# Fitting a helical minibinder to an exposed hydrophobic patch

How do you hold on to a protein surface where greasy side chains lie right beside bare backbone? Hydrophobic groups favor being covered, but backbone amides and carbonyls are costly to take out of water unless they get a hydrogen-bonding partner in return. Our site poses both problems at once. It belongs to a bacterial dinitrogenase iron-molybdenum cofactor biosynthesis domain-containing protein, and we approach it with a helical minibinder of 84 residues.

Here is the target: MRKEKIAVPTNNPGGLAAERSDHFGHCDTYTVVDIVDGVIARTETANNNGHEEGGCLVPVRKLGELGVEAILVGGIGTRPLQGFAEQGIEVFFAPKALFPDAGSAVDGLLPSKFTVSV

And here is the starting binder: DDDDDDEEESEELRLLLRVMVKSLLRFAKYMPDPKAYRKYLRSNLKKVKKAKNKRKAIRKLFKKLRAMHKEYIGDDPAFDMFDQ

In silico complex, binder last:
Amino acid sequence: MRKEKIAVPTNNPGGLAAERSDHFGHCDTYTVVDIVDGVIARTETANNNGHEEGGCLVPVRKLGELGVEAILVGGIGTRPLQGFAEQGIEVFFAPKALFPDAGSAVDGLLPSKFTVSV
Amino acid sequence: DDDDDDEEESEELRLLLRVMVKSLLRFAKYMPDPKAYRKYLRSNLKKVKKAKNKRKAIRKLFKKLRAMHKEYIGDDPAFDMFDQ
């Protein structure tokens, strides 16, 4: 059984139908999606406290502690990108114009995420 | 080679390029001509690989990518990361 955990920065209230946030770190919630054998099995939300916390690396560490393996962003700076790499979290860019909600972003990239390590 | 103080920025730009290209190749299926899009990406990556000043070459490629994607799918906040 193959399991993967993917984070999507989203506006309140979160969930697969939630609108994606414009920023990975200035988002209301992280919609965390569990993938089992290529299928979305579970969806949870993790509050980002309205992005008032300190620097951009705080959410990087939190997502690492949650066991997130990948994040789908609409935008990110180089400093947090390095942080995700250090946590072993893969970053994928998914334009909000093509994938406005968390579910569409996951579905748009899902086959590529489960294609073998190439 | 010129200035070791910029080594950290250069590594950051290379990481950003690598992540961007990986994602953009997955986008190819949404472009009007996926084969041409992949060829364009690979051709420009060769130019960056051969460039003397890789930071400048990467930034130049980001400007091209921003313009192309804006034309094909409209403006998007994600394209602001091409303004490195």

Nobody has measured binding here; every structure and every outcome comes from a computational prediction.

At the outset, the binder's first helix lies across the target's L81, V91 and F93 and continues toward L98, F99 and L109. The binder's third helix, fourth helix and the loop between them meet the target's loops around G74 and P95. Each variant is made from the best design so far and compared with it.

## Around the edges of the hydrophobic patch

We begin with A78M, in the binder's fourth helix, and it is predicted to be helpful. The alanine sits against the target's G74 and shares a backbone-to-backbone hydrogen bond with it. Methionine keeps that bond and now reaches the target's F93. A long, flexible, nonpolar side chain can mold itself to an aromatic ring, which plausibly explains the gain. We carry M78 forward.

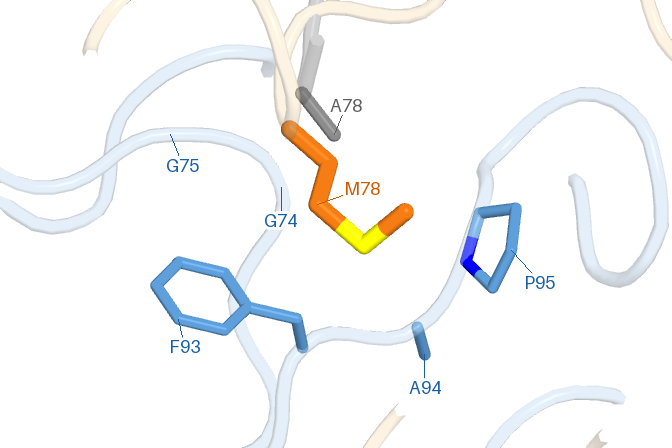
A78M near the target's G74, F93 and P95, with the old side chain in gray, the new one in orange and target residues in blue. Each close-up shows one of several predicted models, with close polar atoms joined by dashes; the text counts only contacts that most of the models share.

The next variant combines F27V, in the first helix, with D76L, in the loop before the fourth, and the pair is predicted to be harmful. Valine still touches the target's P95, as phenylalanine does, and adds L98. Leucine also stays on P95, but the aspartate's hydrogen bonds to the backbone of the target's K96 and A97 disappear. The binder's I73 and P77 lose contacts too. Stranding backbone groups is a likely cost, though the loss of the aromatic ring could contribute. We keep F27 and D76.

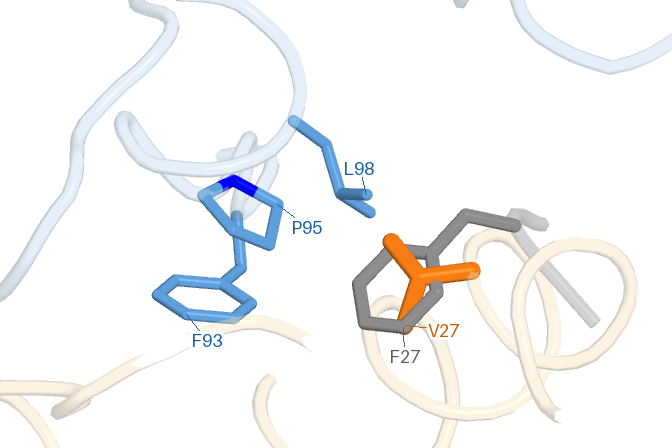
F27V with the target's F93, P95 and L98.

E12Q, early in the first helix, is predicted to be harmless, with no real gain either. Glutamate rests against the target's Q82, whereas glutamine only grazes T78. Neither the charge nor that peripheral contact seems to matter much, and E12 stays.

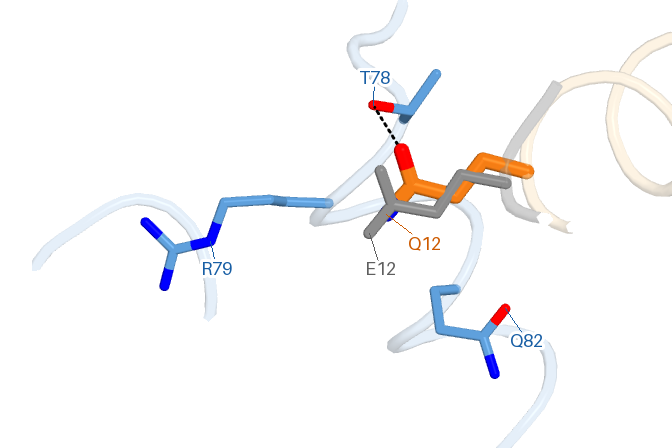
E12Q beside the target's T78, R79 and Q82.

One turn along, the prediction for L15T is that it is harmful. Leucine covers the target's L81 and Q82, while threonine hardly reaches L81. Farther away, the binder's F27 gains contacts and Y30 loses its contact with the target's L98. Threonine is shorter, more polar and less comfortable in a helix, so it probably makes a poor cover for this hydrophobic edge. We retain the leucine.

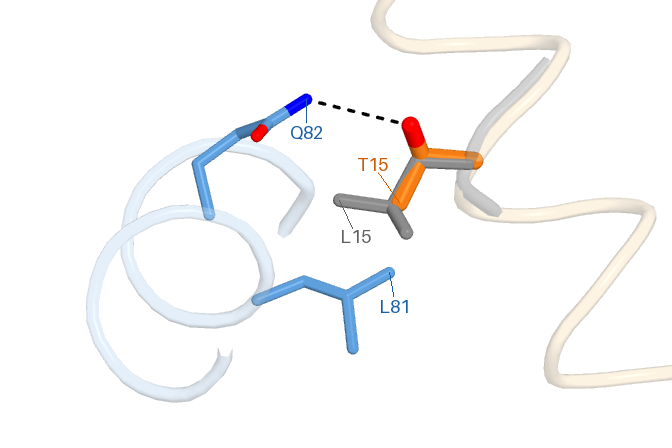
L15T opposite the target's L81 and Q82.

Back in the fourth helix, M81S is predicted to be helpful. Methionine lies against the target's I76 and F93. Serine gives up that packing and forms a hydrogen bond to the backbone of I76, although elsewhere the binder's D76 loses its bond to A97. My reading is that a small polar residue suits the exposed backbone of this glycine-rich loop, especially with the binder's M78 already covering F93. S81 joins the best design so far.

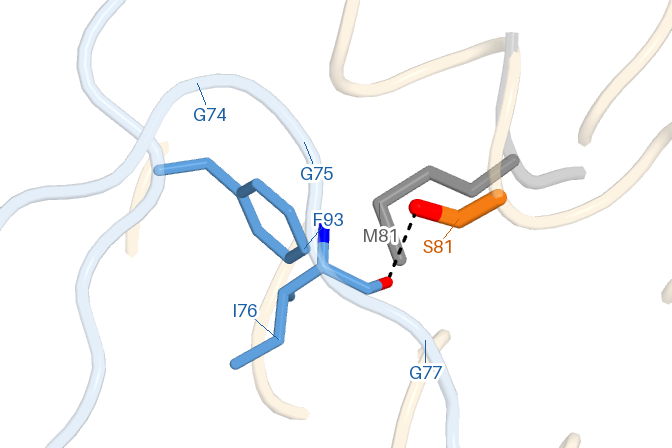
M81S with the target's loop from G74 to G77 and its F93.

## The rim and the surrounding scaffold

Now E12Q returns, together with A67K in the third helix, and this combination is predicted to be harmless. In this background, glutamate and glutamine both touch the target's T78. Neither alanine nor lysine at position 67 has a lasting contact with the target. Position 12 again looks tolerant of losing its charge, and we adopt neither change.

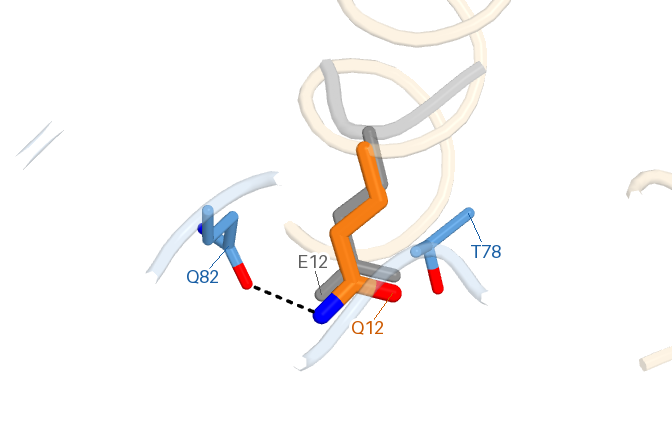
E12Q alongside the target's T78 and Q82.

Pairing M20I, in the first helix, with P77A, at the start of the fourth, is predicted to be harmful. Isoleucine keeps the methionine's contact with the target's F93. Proline nestles against the target's D22 and G74, but alanine merely brushes G74 and G75. The binder's D75 and F27 pick up contacts, yet L16, K22 and S23 each lose one along the target's strand from V91 to F93. A branched side chain may unsettle the first helix, or the fourth may miss its rigid proline. We cannot separate the two, and both original residues remain.

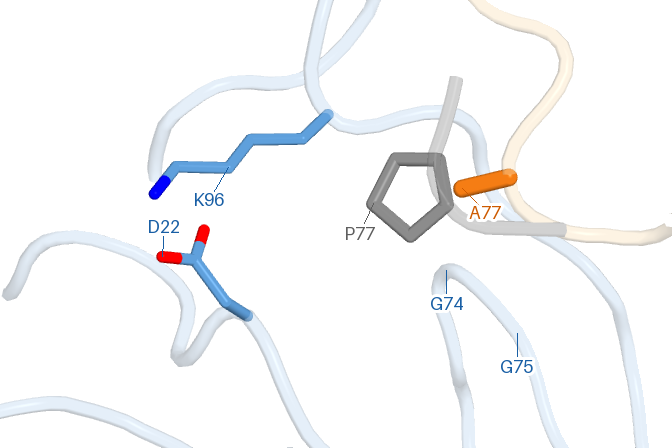
P77A among the target's D22, G74, G75 and K96.

F82Y adds a hydroxyl to a ring in the fourth helix and is predicted to be harmless. Neither ring makes steady contact with the target. Elsewhere, the binder's E12 gains a hydrogen bond to the target's T78, and S23 slips off F92. With no net benefit, the best design so far is unchanged.

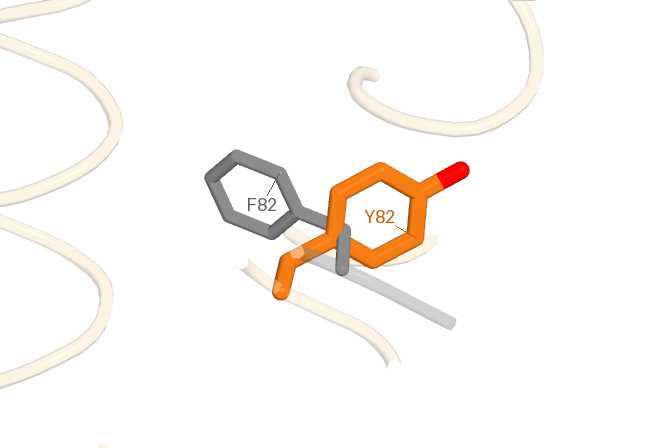
F82Y, with no target residue near enough to be drawn.

The same F82Y combined with Y72Q, in the third helix, is predicted to be helpful. Neither position engages the target consistently, before or after. The binder's F27 shifts from the target's A94 to L98, and I73 leaves P95, but these contacts don't explain the gain. Since F82Y alone makes no difference, the comparison points to Y72Q, by itself or in concert with the new tyrosine. Both changes go forward.

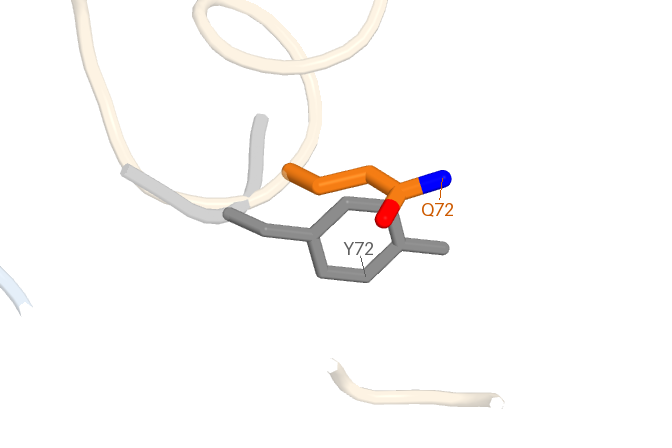
Y72Q, which has no target residue close enough to show.

A36K, in the second helix, comes out as harmless in the prediction. Neither residue has a stable partner on the target, and lysine is generally at home on a helix surface. A few contacts elsewhere rearrange, with the binder's H69 arriving at the target's P95 and D76 leaving it, to no overall advantage. We stay with alanine.

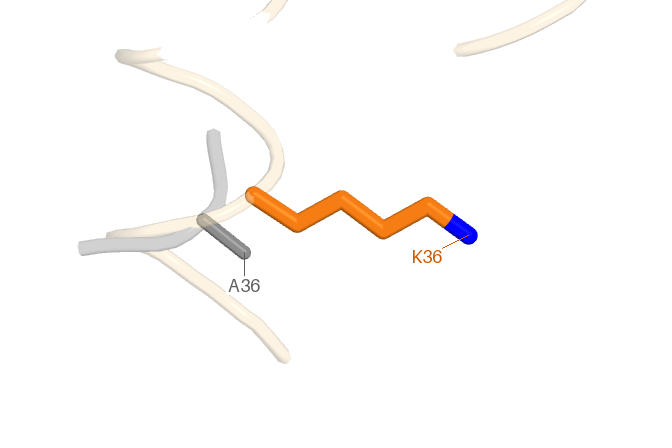
A36K, with no target residue within drawing range.

## The first helix and its neighbors across the site

Two leucines go in together, V19L and P77L, and they are predicted to be very harmful. Beforehand, the binder's V19 fits among the target's L81, V91 and F93, and P77 meets D22. Afterward, the model cannot place the binder reliably, so we have no new contacts to interpret. Leucine might overfill the valine's niche, or replacing proline might disturb the start of the fourth helix. Either could be responsible, and we take neither.

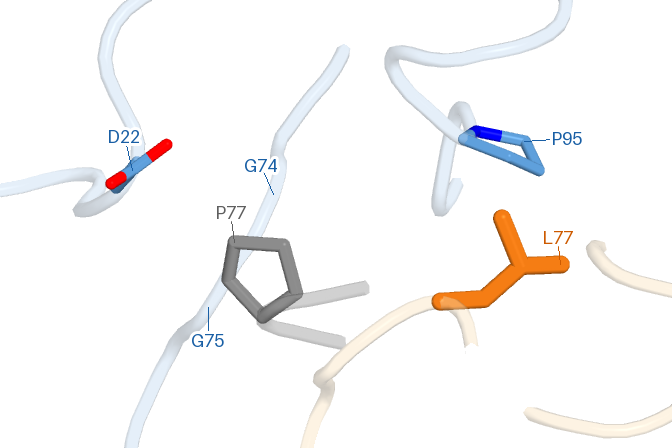
P77L near the target's D22, G74, G75 and P95, with the variant laid onto the earlier design's pose.

L16Y, in the first helix, comes with I73V, in the third, and together they are predicted to be helpful. Leucine 16 contacts the target's L81 and F93. Tyrosine keeps both, extends to I76, G77 and T78, and hydrogen-bonds to the backbone of I76. Valine 73 touches the target's L98 just as isoleucine does, while the binder's K22 loses some of its hold on the strand. Notice how tyrosine matches this surface, with a ring for the greasy part and a hydroxyl for the backbone. That makes it the likelier contributor, although it is not tested alone. We keep both.

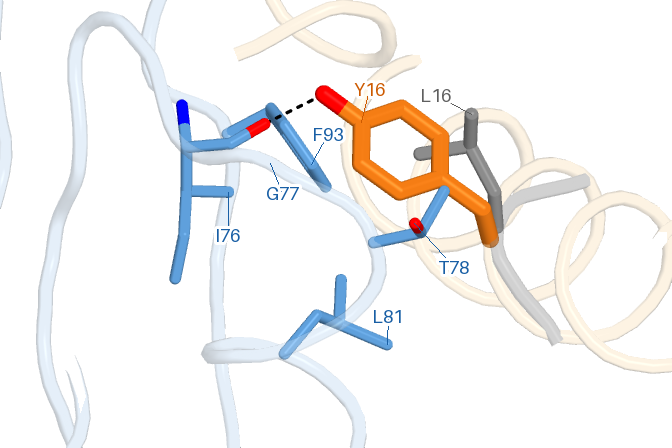
L16Y with the target's I76, G77, T78, L81 and F93.

Trimming two side chains, with M20A and Q84G, is predicted to be strongly harmful. Alanine 20 still contacts the target's F93, though it has much less surface to offer than methionine. At the binder's C-terminus, glutamine skims the target's H23 and the loop from G75 to G77, and glycine has no steady contact. I suspect thinner packing around F93, but the change at the tail may share the blame. M20 and Q84 stay.

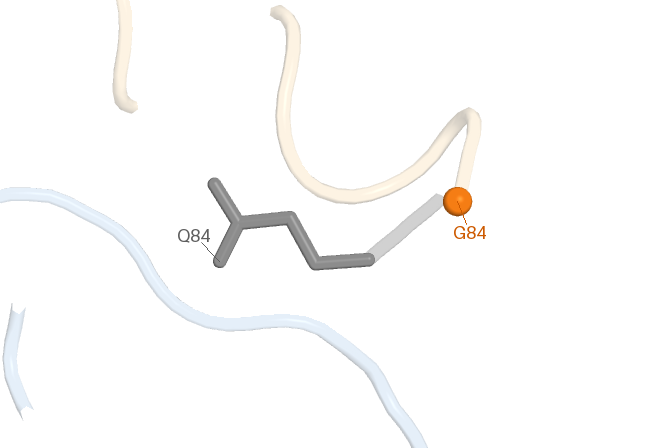
Q84G, with the old binder laid onto the new pose and no target residue close enough to draw.

F62L and R66K, both in the third helix, are predicted to be harmful as a pair. Neither position holds on to the target in either version. Even so, the binder's Y16 loses its hydrogen bond to the target's I76 and its contact with I76 and G77, while E12, K22 and F27 gain contacts. Perhaps the changes alter how the binder's helices support one another and so displace the tyrosine. We set this variant aside.

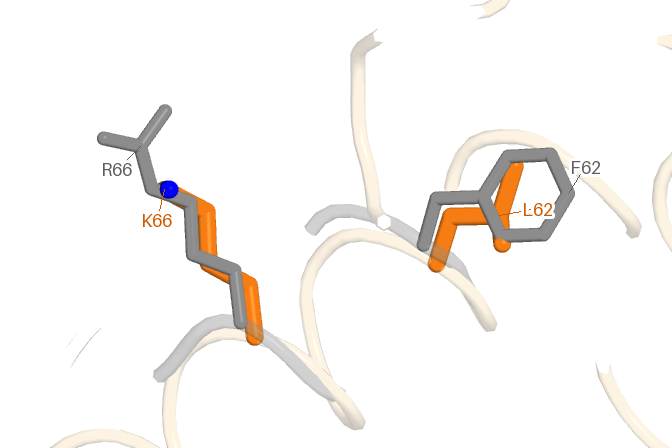
F62L and R66K, with no target residue near enough to appear.

For M31F, in the loop after the first helix, plus M68V, in the third helix, the predicted effect is helpful. Methionine 31 only just reaches the target's L98, whereas phenylalanine settles against it. Position 68 has no steady target contact with either residue. The binder's K22 also recovers its hydrogen bond to the backbone of V91 and its contact with F92. A broad ring plausibly covers the target's leucine better, though the valine could help from within the binder. Both changes enter the best design so far.

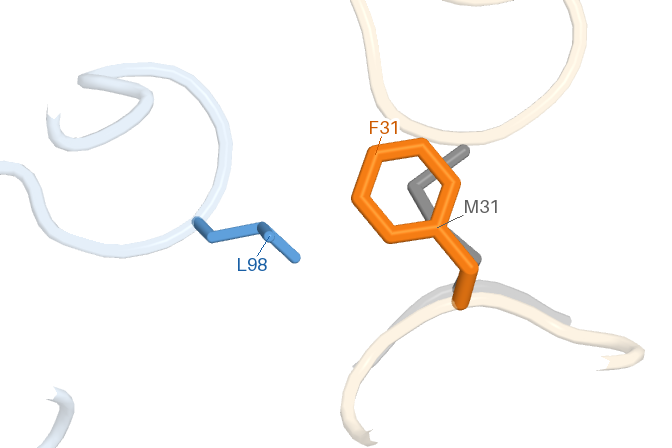
M31F next to the target's L98.

M20F, made on its own, is predicted to be severely harmful. Both side chains touch the target's F93, but with phenylalanine the binder's K22 loses that hydrogen bond to V91 and its contact with F92, and E12 leaves T78. The rigid ring may push the helix out of its seat. Isoleucine and alanine here also belong to variants that do worse, so methionine's combination of length and flexibility may be what fits. We keep it.

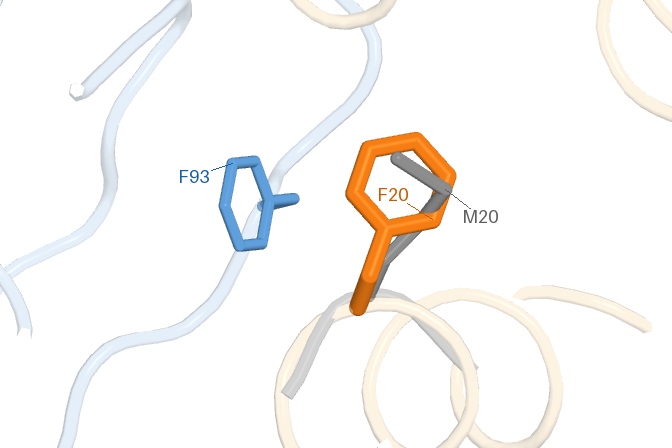
M20F against the target's F93.

D75Y, in the loop before the fourth helix, together with Y82M is predicted to be harmful. Position 75 barely reaches the target's A97 as either residue. Tyrosine 82 skims the target's I76, G77 and T78, while methionine rests on T78 and makes a backbone-to-backbone hydrogen bond with it. The binder's Q84 gains hydrogen bonds as well. Against that, D76 loses packing with the target's K96, P77 leaves G74, and E12 leaves T78. The tail may be gaining at the expense of the loop region, so extra hydrogen bonds alone are no guarantee. Neither change is kept.

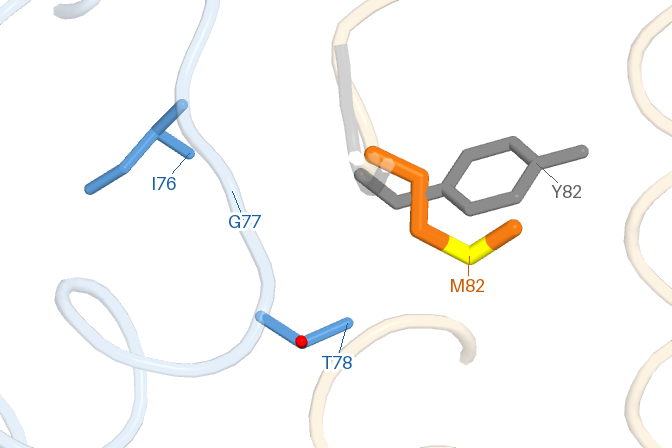
Y82M beside the target's I76, G77 and T78.

## The whole interface

The best design overall is the one reached with M31F and M68V, which also carries L16Y, Y72Q, I73V, A78M, M81S and F82Y. It is predicted to be far better than the starting binder, and its interface is modelled with confidence.

Its sequence is: DDDDDDEEESEELRLYLRVMVKSLLRFAKYFPDPKAYRKYLRSNLKKVKKAKNKRKAIRKLFKKLRAVHKEQVGDDPMFDSYDQ

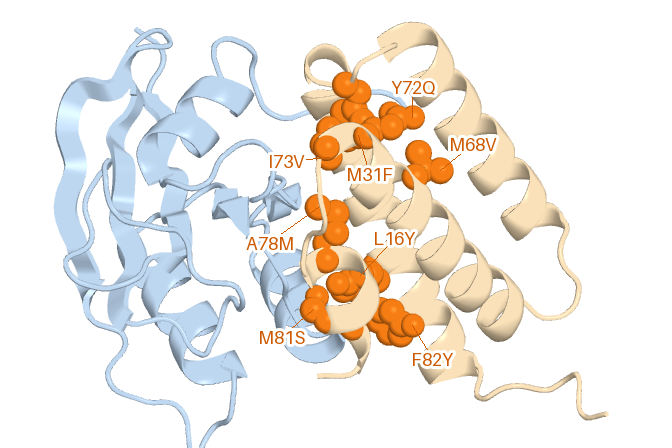
The final complex, with the target in pale blue, the binder in pale orange and the side chains that differ from the start as orange spheres.

So what does this target want? The predictions favor a fitted nonpolar cover over its L81, V91 and F93, supplied by the binder's leucine at 15, tyrosine at 16, valine at 19 and flexible methionines at 20 and 78. Over the target's L98, F99 and L109, they favor the aromatic group of F27, Y30 and F31, with V73 alongside.

Where the target exposes backbone, the favored design supplies polar partners. The binder's Y16 and S81 bond to I76, and D76 bonds to K96 and A97, with P77 tucked against the neighboring loops. The binder's K22, S23 and R26, which are never varied, bond to the backbone of V91, F93 and L109, and K22 adds a salt bridge with E90.

The predictions argue against a short polar residue at binder position 15 and an aromatic ring at 20. With less certainty, because those changes come in pairs, they also discourage shrinking 20 or 27, enlarging 19, and replacing D76 or P77. Positions 12, 36 and 67 tolerate the changes tried, but distance from the target does not make a position safe, as the pair at 62 and 66 shows. Above all, the predictions favor side chains that fit the greasy patch without crowding it and give the nearby backbone its hydrogen bonds.